User: The target is a bacterial DUF3836 domain-containing protein: MKMKRLWLLILLALMMPVLVNAEETMIIYDQFQFPSAFYGGQQISKSYYIKESLTRVDRNNPNLLQVKTYRKVTVGGGIVEYRDTFQINCETQKYTIVRHWDTGFGEDTGLMVDGKWSTVSDYDDMVVLKKLICPKH
The starting design is a 63-residue minibinder: MKRRRLSEEEAEAHFAAAREAFDRGDYETADAYLMYLVTQPEFSSKRVRELIRLLAERTEAQQ

Computed backbone of the complex, before any changes:
């Protein structure tokens, strides 16, 4: 192979596109380990929010945010996964679930997505999530 | 493991049963009700997590 042809092959290999996939950055906001002497093994819950999903519901309101989350729970040797979309009002410190999916029931049937707003301070995981995503004063 | 969703009233009843069992020293019953709640939104409530921590302390002290 002539040297110019080898150079062309090297250049073509260097021009191969690096496939850059959009990645979801998962940021942990809650972990709770709850041993059970009676059911064996460790029971553990880990919750993550997806950084790239964080957005304002209304562009003119920086205090009304929406974010997608993932939670994995190991209980009694089984695994349950949750995918939720929360709306959090940083001013009123309330939140609601606008979409819910889990491995047991799939898409919500109206028990979780019910239009009710809950107080963030009543839930340890939501307190942390709010602190991570809401604007500071 | 598959778990059904509980209504708000059913979740309250599970917590009350867990607390009552804990108060009488029936830690196995308390644990069973709490393990059902860990798949529900009430899992992250302060009262449920406090009872889980209390139960873990009591059962560790017995070992």
């Amino acid at each position: 192979m002539k040297m110019k042809r080898l150079w062309l092959l090297i250049l073509l290999a260097l021009m191969m596109p690096v496939l850059v996939n959009a990645e979801e950055t998962m940021i942990i906001y809650d972990q709770f380990q709850f041993p059970s002497a009676f059911y064996g093994g460790q029971q553990i819950s880990k919750s993550y929010y997806i950084k790239e999903s964080l957005t304002r519901v209304d562009r003119n309101n920086p205090n009304l945010l929406q974010v997608k989350t993932y939670r994995k729970v190991t209980v009694g040797g089984g695994i349950v996964e949750y995918r939720d979309t929360f709306q959090i009002n940083c001013e009123t410190q309330k939140y609601t679930i606008v979409r819910h999916w889990d491995t047991g029931f799939g898409e919500d049937t109206g028990l979780m997505v019910d239009g009710k707003w809950s107080t963030v301070s009543d839930y340890d995981d939501m307190v942390v999530l709010k602190k991570l995503i809401c604007p500071k004063h | 493991m598959k778990r059904r969703r509980l209504s708000e009233e059913e979740a309250e009843a599970h917590f009350a049963a867990a607390r009552e069992a804990f108060d009488r020293g029936d830690y196995e019953t308390a644990d069973a009700y709490l393990m059902y709640l860990v798949t529900q939104p009430e899992f992250s409530s302060k009262r449920v997590r406090e009872l889980i921590r209390l139960l873990a302390e009591r059962t560790e002290a017995q070992q």
What is the site like?

Reply: It spans strands, loops and helices, mixing aromatic patches around target Phe32, Phe38 and Phe105 with acids such as Asp30, Asp102 and Asp124. Every structure and outcome here is computed, and none is measured.

User: Does binding survive E8R, E42R and S44G intact?

Reply: Yes, and predicted binding improves, making this design the incumbent. In the binder's first helix, position 8 gives up a salt bridge to target Lys116. In the loop after the second helix, Arg42 gains contact with target Ile97, while Gly44 loses serine's hydrogen bonds to target Asp124 and Asp125. Added positive charge may suit this acidic site, but no edit can be credited alone.

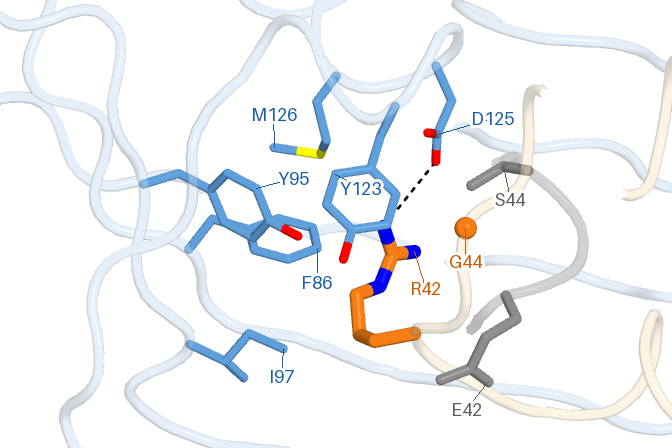
E42R and S44G near target Ile97, Tyr123 and Asp125, with the old binder overlaid on the new pose, old side chains gray, new ones orange and target residues blue. The close-ups each come from a single predicted structure, whose polar contacts are dashed; the text counts only contacts that most of the models share.

User: Would the R49E design be expected to bind less well than the incumbent?

Reply: Yes, far weaker binding is predicted. Arg49, in the binder's third helix, forms a salt bridge with target Asp30 and rests against Phe32. Glutamate yields no reliable pose, plausibly because it sets acid against acid.

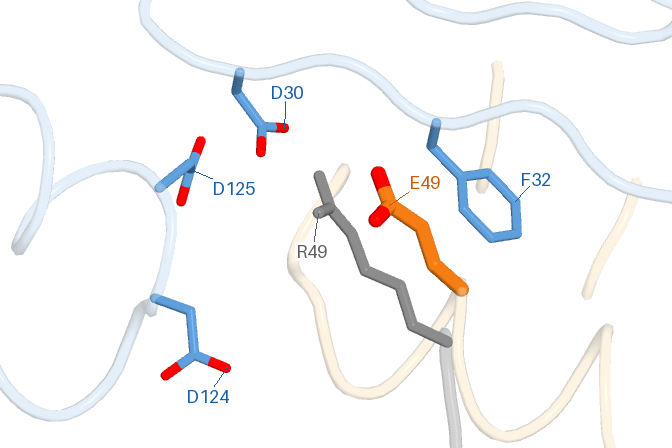
R49E with target Asp30 and Phe32.

User: Does D31Q render the binder less effective?

Reply: No, it is predicted to be more effective, and becomes the incumbent. This second-helix position loses a hydrogen bond to target Ser36 but stays against Phe38, where a neutral amide may fit better than a charge. Elsewhere, binder Arg8 gains a salt bridge to target Asp114.

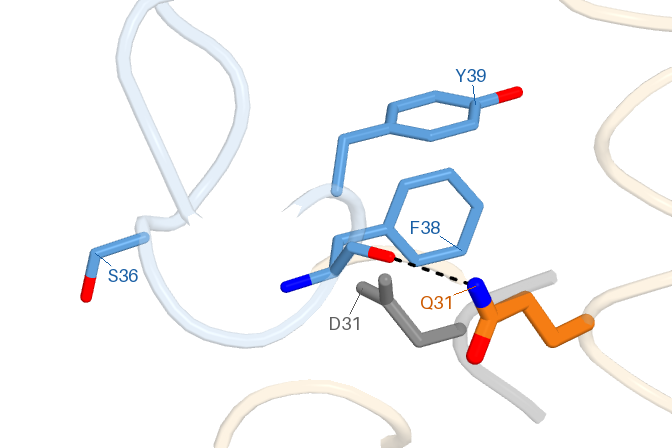
D31Q with target Ser36, Phe38 and Tyr39.

User: Assuming the R49Y design were built, would it beat the incumbent?

Reply: Probably not; it is predicted to fall far short. The binder can no longer be placed reliably. Tyrosine avoids glutamate's negative charge yet also fares badly, suggesting that the salt bridge to target Asp30 itself matters.

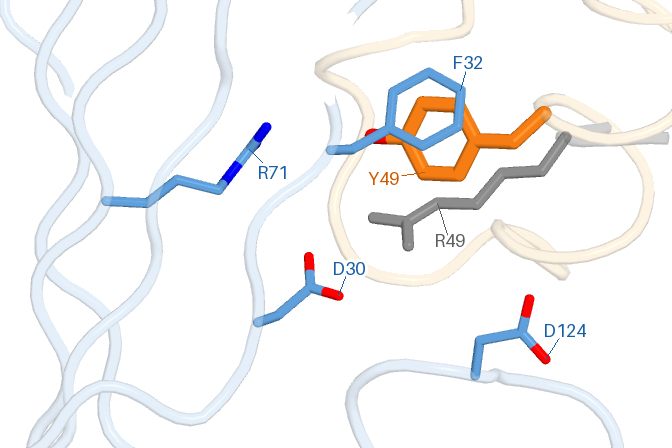
R49Y overlaid on the earlier pose, with target Asp30 and Phe32.

User: Does binding survive F43H and R58K intact?

Reply: Yes, and modelled binding improves, so both edits join the incumbent. At binder loop position 43, histidine trades packing against target Phe32 and Phe34 for hydrogen bonds to Arg71 and Asp125. Binder position 58, in the third helix, has no lasting contact either way. The new polar bonds are the likelier cause, though the edits are not separated.

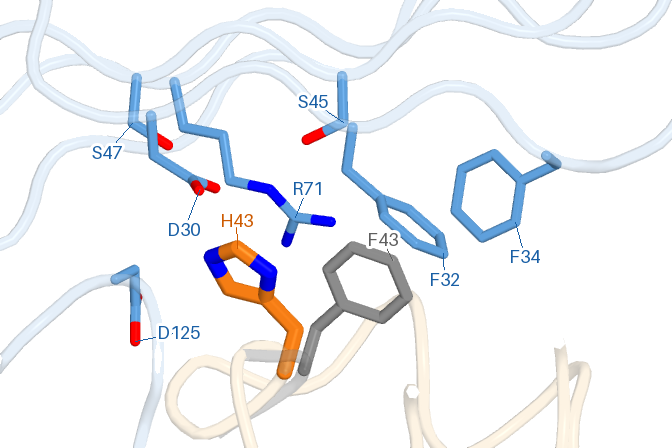
F43H with target Phe32, Phe34, Arg71 and Asp125.

User: Would weaker binding be expected with R5Y?

Reply: Yes, much weaker binding is predicted. Arg5, in the binder's opening loop, forms salt bridges with target Asp102 and Asp108. Tyrosine hydrogen-bonds to target His100 and Asp102 and packs broadly, but that apparently cannot replace the charge pairing.

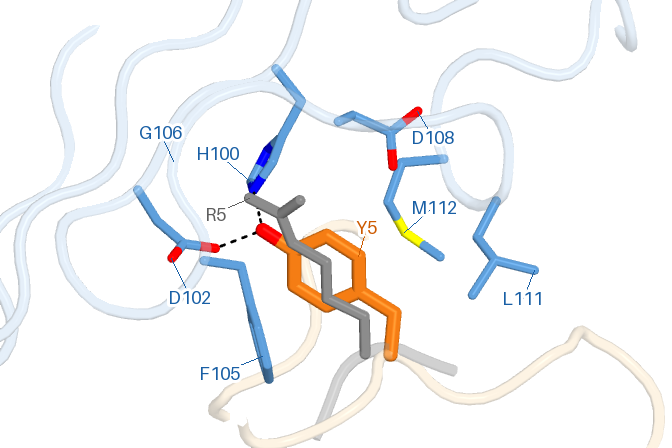
R5Y with target His100, Asp102 and Asp108.

User: Do R4Y, V38F and S45G render the binder less effective?

Reply: Yes, less effective in the predictions. In the binder's second helix, Phe38 keeps valine's contact with target Phe34 and reaches others, including Phe32 and Val73. In the binder's loops, Tyr4 loses a faint contact with target Phe105, and Gly45 only grazes Tyr123, where serine packed. The losses may outweigh the added packing, but the cause is unresolved.

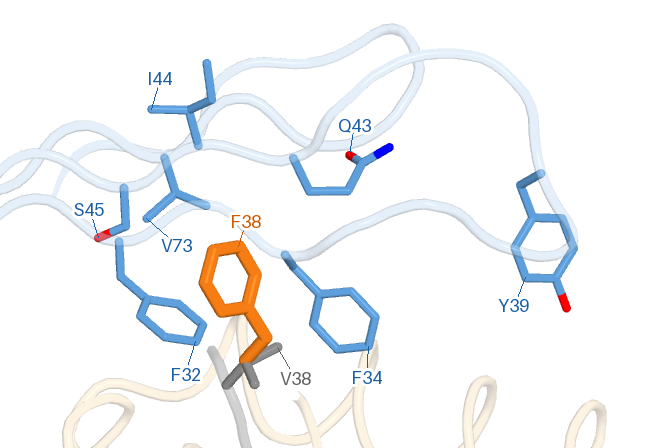
V38F with target Phe32, Phe34 and Val73.

User: If built, would a design with G44P and I52R beat the incumbent?

Reply: Probably not; its predicted binding is far weaker. In the incumbent, Gly44 shares a backbone hydrogen bond with target Asp124, which is lost with proline, a rigid residue lacking an amide hydrogen. In the binder's third helix, Arg52 exchanges isoleucine's contacts with target Phe32 and Pro35 for Phe34 and Gln43. Either edit could be responsible.

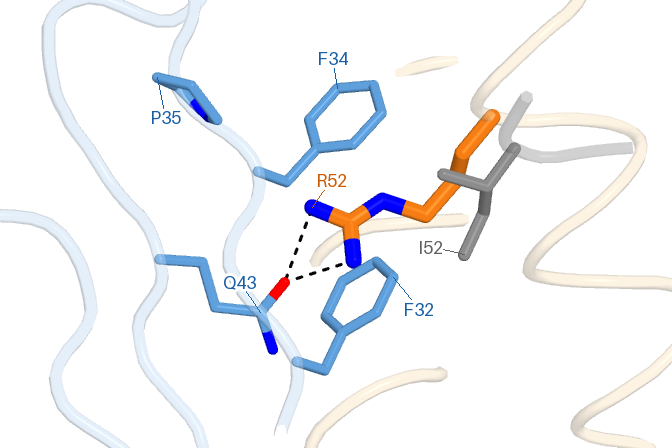
I52R with target Phe32, Phe34, Pro35 and Gln43.

User: Does binding survive M1R, K46E and E60Y intact?

Reply: No, it is predicted to weaken sharply, leaving no dependable pose. Near the incumbent's ends, Met1 touches target Val75 and Glu60 has no stable partner. Its third-helix Lys46 bonds to the backbone of target Asp122 and lies against Asp124. Glutamate could be repelled there, though that edit is not isolated.

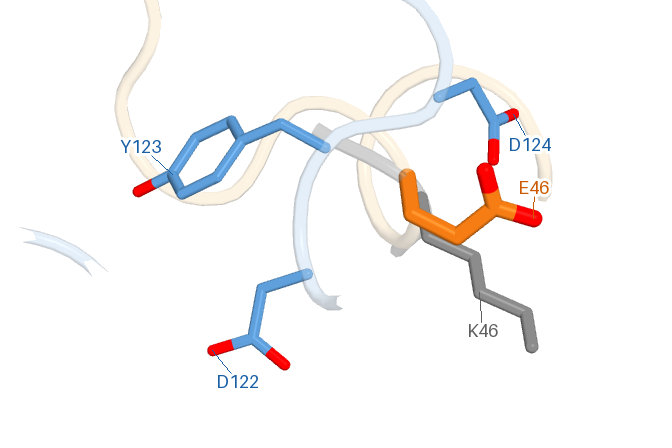
K46E overlaid on the earlier pose, with target Asp122, Tyr123 and Asp124.

User: Would a design with M35K and K46R be expected to bind less well?

Reply: Yes, weaker binding is predicted. Binder Arg46 adds a salt bridge to target Asp124, and second-helix Lys35 touches target Phe38 as well as methionine's partner, Tyr39. These gains do not explain the decline, although placing a charge against those rings may be costly.

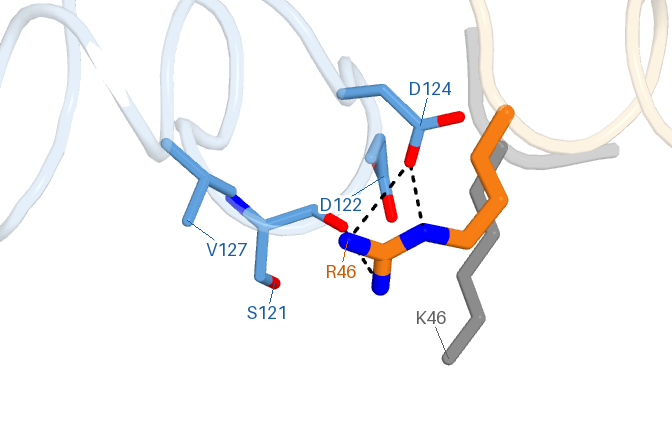
K46R with target Ser121, Asp122 and Asp124.

User: Does R42I render the binder less effective?

Reply: Yes, far less effective as modelled. The incumbent's Arg42 lies against target Ile97 and Tyr123, bonds to the Met112 backbone and forms a salt bridge with Asp114. Isoleucine retains only the Tyr123 contact, suggesting that both reach and charge count.

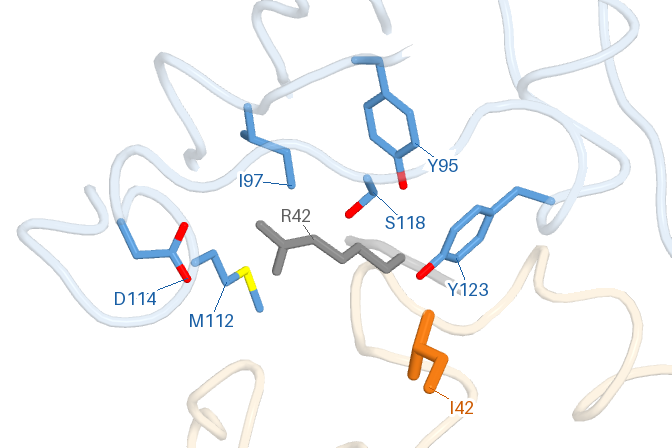
R42I with target Ile97, Met112, Asp114 and Tyr123.

User: Assuming a design with Q40F and I52G were built, would it beat the incumbent?

Reply: Probably not; it is expected to fall far short. Binder loop position 40 only brushes the target with either residue. Gly52 loses the packing against target Phe32 and Pro35 and may loosen its helix, making it the likelier cause.

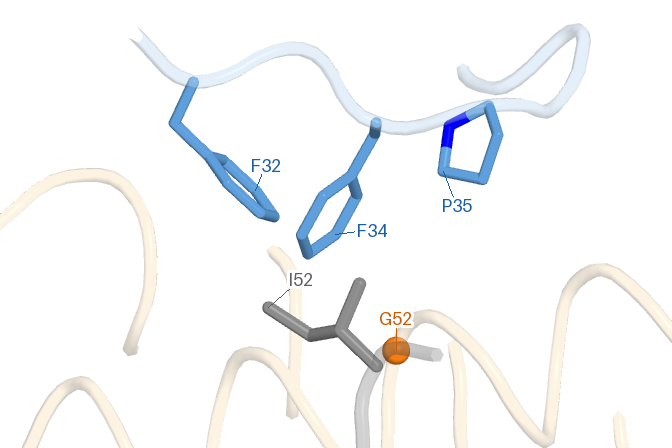
I52G with target Phe32, Phe34 and Pro35.

User: Does binding survive K46G intact?

Reply: No, computed binding weakens greatly. The backbone bond to target Asp122 disappears, and little contact with Asp124 remains. Glycine could in principle make that bond, so lysine probably helps hold the backbone in place.

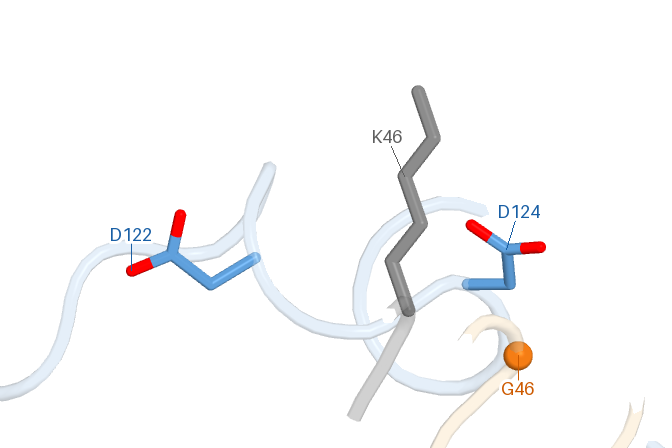
K46G with target Asp122 and Asp124.

User: Would weaker binding be expected with R3F, L6I and R49E?

Reply: Yes, far weaker binding is predicted, with no trustworthy pose. In the incumbent's opening loop, Arg3 pairs with target Asp102 and touches Val80 and Phe105, while Leu6 skims target Leu111 and Met112. R49E alone is very damaging in an earlier design, so this says little about the other edits.

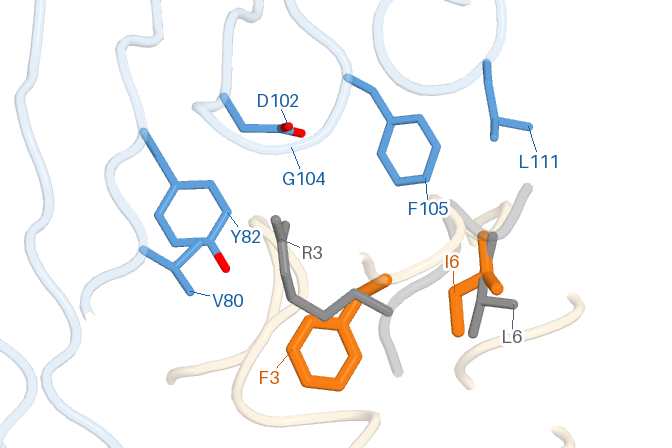
R3F and L6I with target Val80, Asp102, Phe105 and Leu111.

User: Does P41N render the binder less effective?

Reply: No; it is predicted to be about equally effective, and the incumbent stays. Binder loop residue Pro41 nestles against target Ile97, His100 and Met112. Asparagine keeps His100, touches Tyr82 and hydrogen-bonds to Arg71 and Asp84, apparently an even trade.

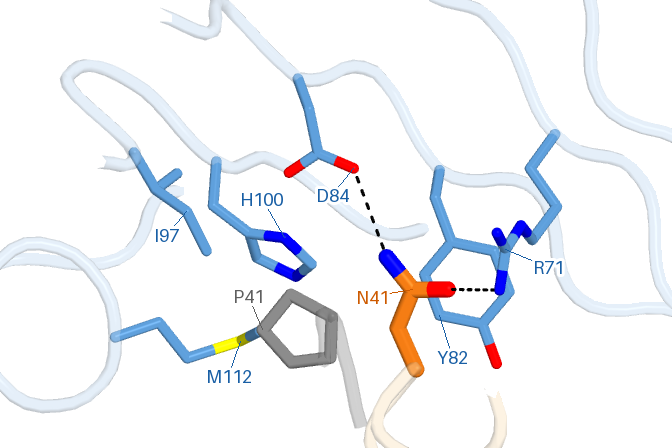
P41N with target Arg71, Asp84, Ile97 and His100.

User: If built, would a design with R42Y, H43Y and E60V beat the incumbent?

Reply: Probably not; it is predicted to fall short. Binder Tyr42 loses the salt bridge to target Asp114, and Tyr43 loses the hydrogen bonds to target Arg71 and Asp125. Binder position 60 still has no lasting contact. The lost polar bonds plausibly explain the decline.

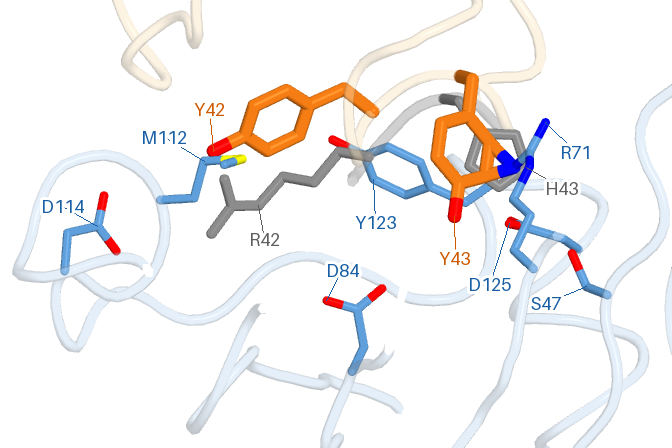
R42Y and H43Y with target Arg71, Asp114, Tyr123 and Asp125.

User: Which design is best overall?

Reply: The one carrying E8R, D31Q, E42R, F43H, S44G and R58K. It is predicted to bind far better than the start, with a confidently modelled interface.

Its sequence is: MKRRRLSREEAEAHFAAAREAFDRGDYETAQAYLMYLVTQPRHGSKRVRELIRLLAEKTEAQQ

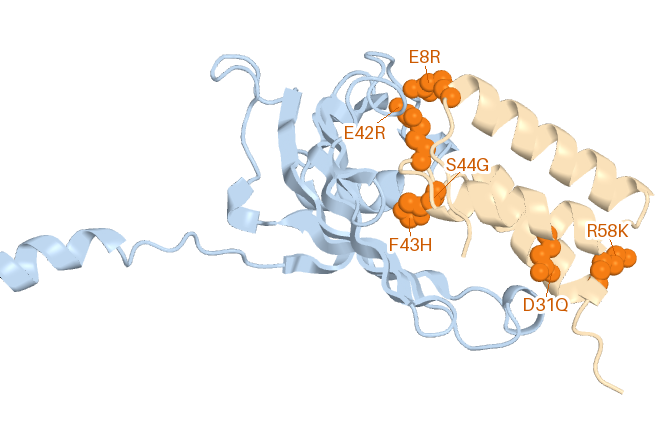
The final complex, with the target pale blue, the binder pale orange and side chains that differ from the start as orange spheres.

User: What does this target want from a binder?

Reply: The predictions favor long, positive side chains facing its acids. Single edits make the clearest case for binder Arg5 at target Asp102 and Asp108, Arg42 at Asp114, Lys46 beside Asp122 and Asp124, and Arg49 at Asp30. They also favor neutral glutamine at binder position 31, against target Phe38, while position 41 accepts proline or asparagine.

Less certainly, since the edits come grouped, they favor binder Arg8 near target Asp114, hydrogen-bonding His43 at Arg71 and Asp125, flexible Gly44 at Asp124, and hydrophobic Met35 and Ile52 against Tyr39 and Phe32.

They argue against putting acids opposite the target's acids, replacing the key arginines with aromatic or aliphatic residues, and cutting third-helix contacts down to glycine. Extra packing alone does not guarantee better predicted binding.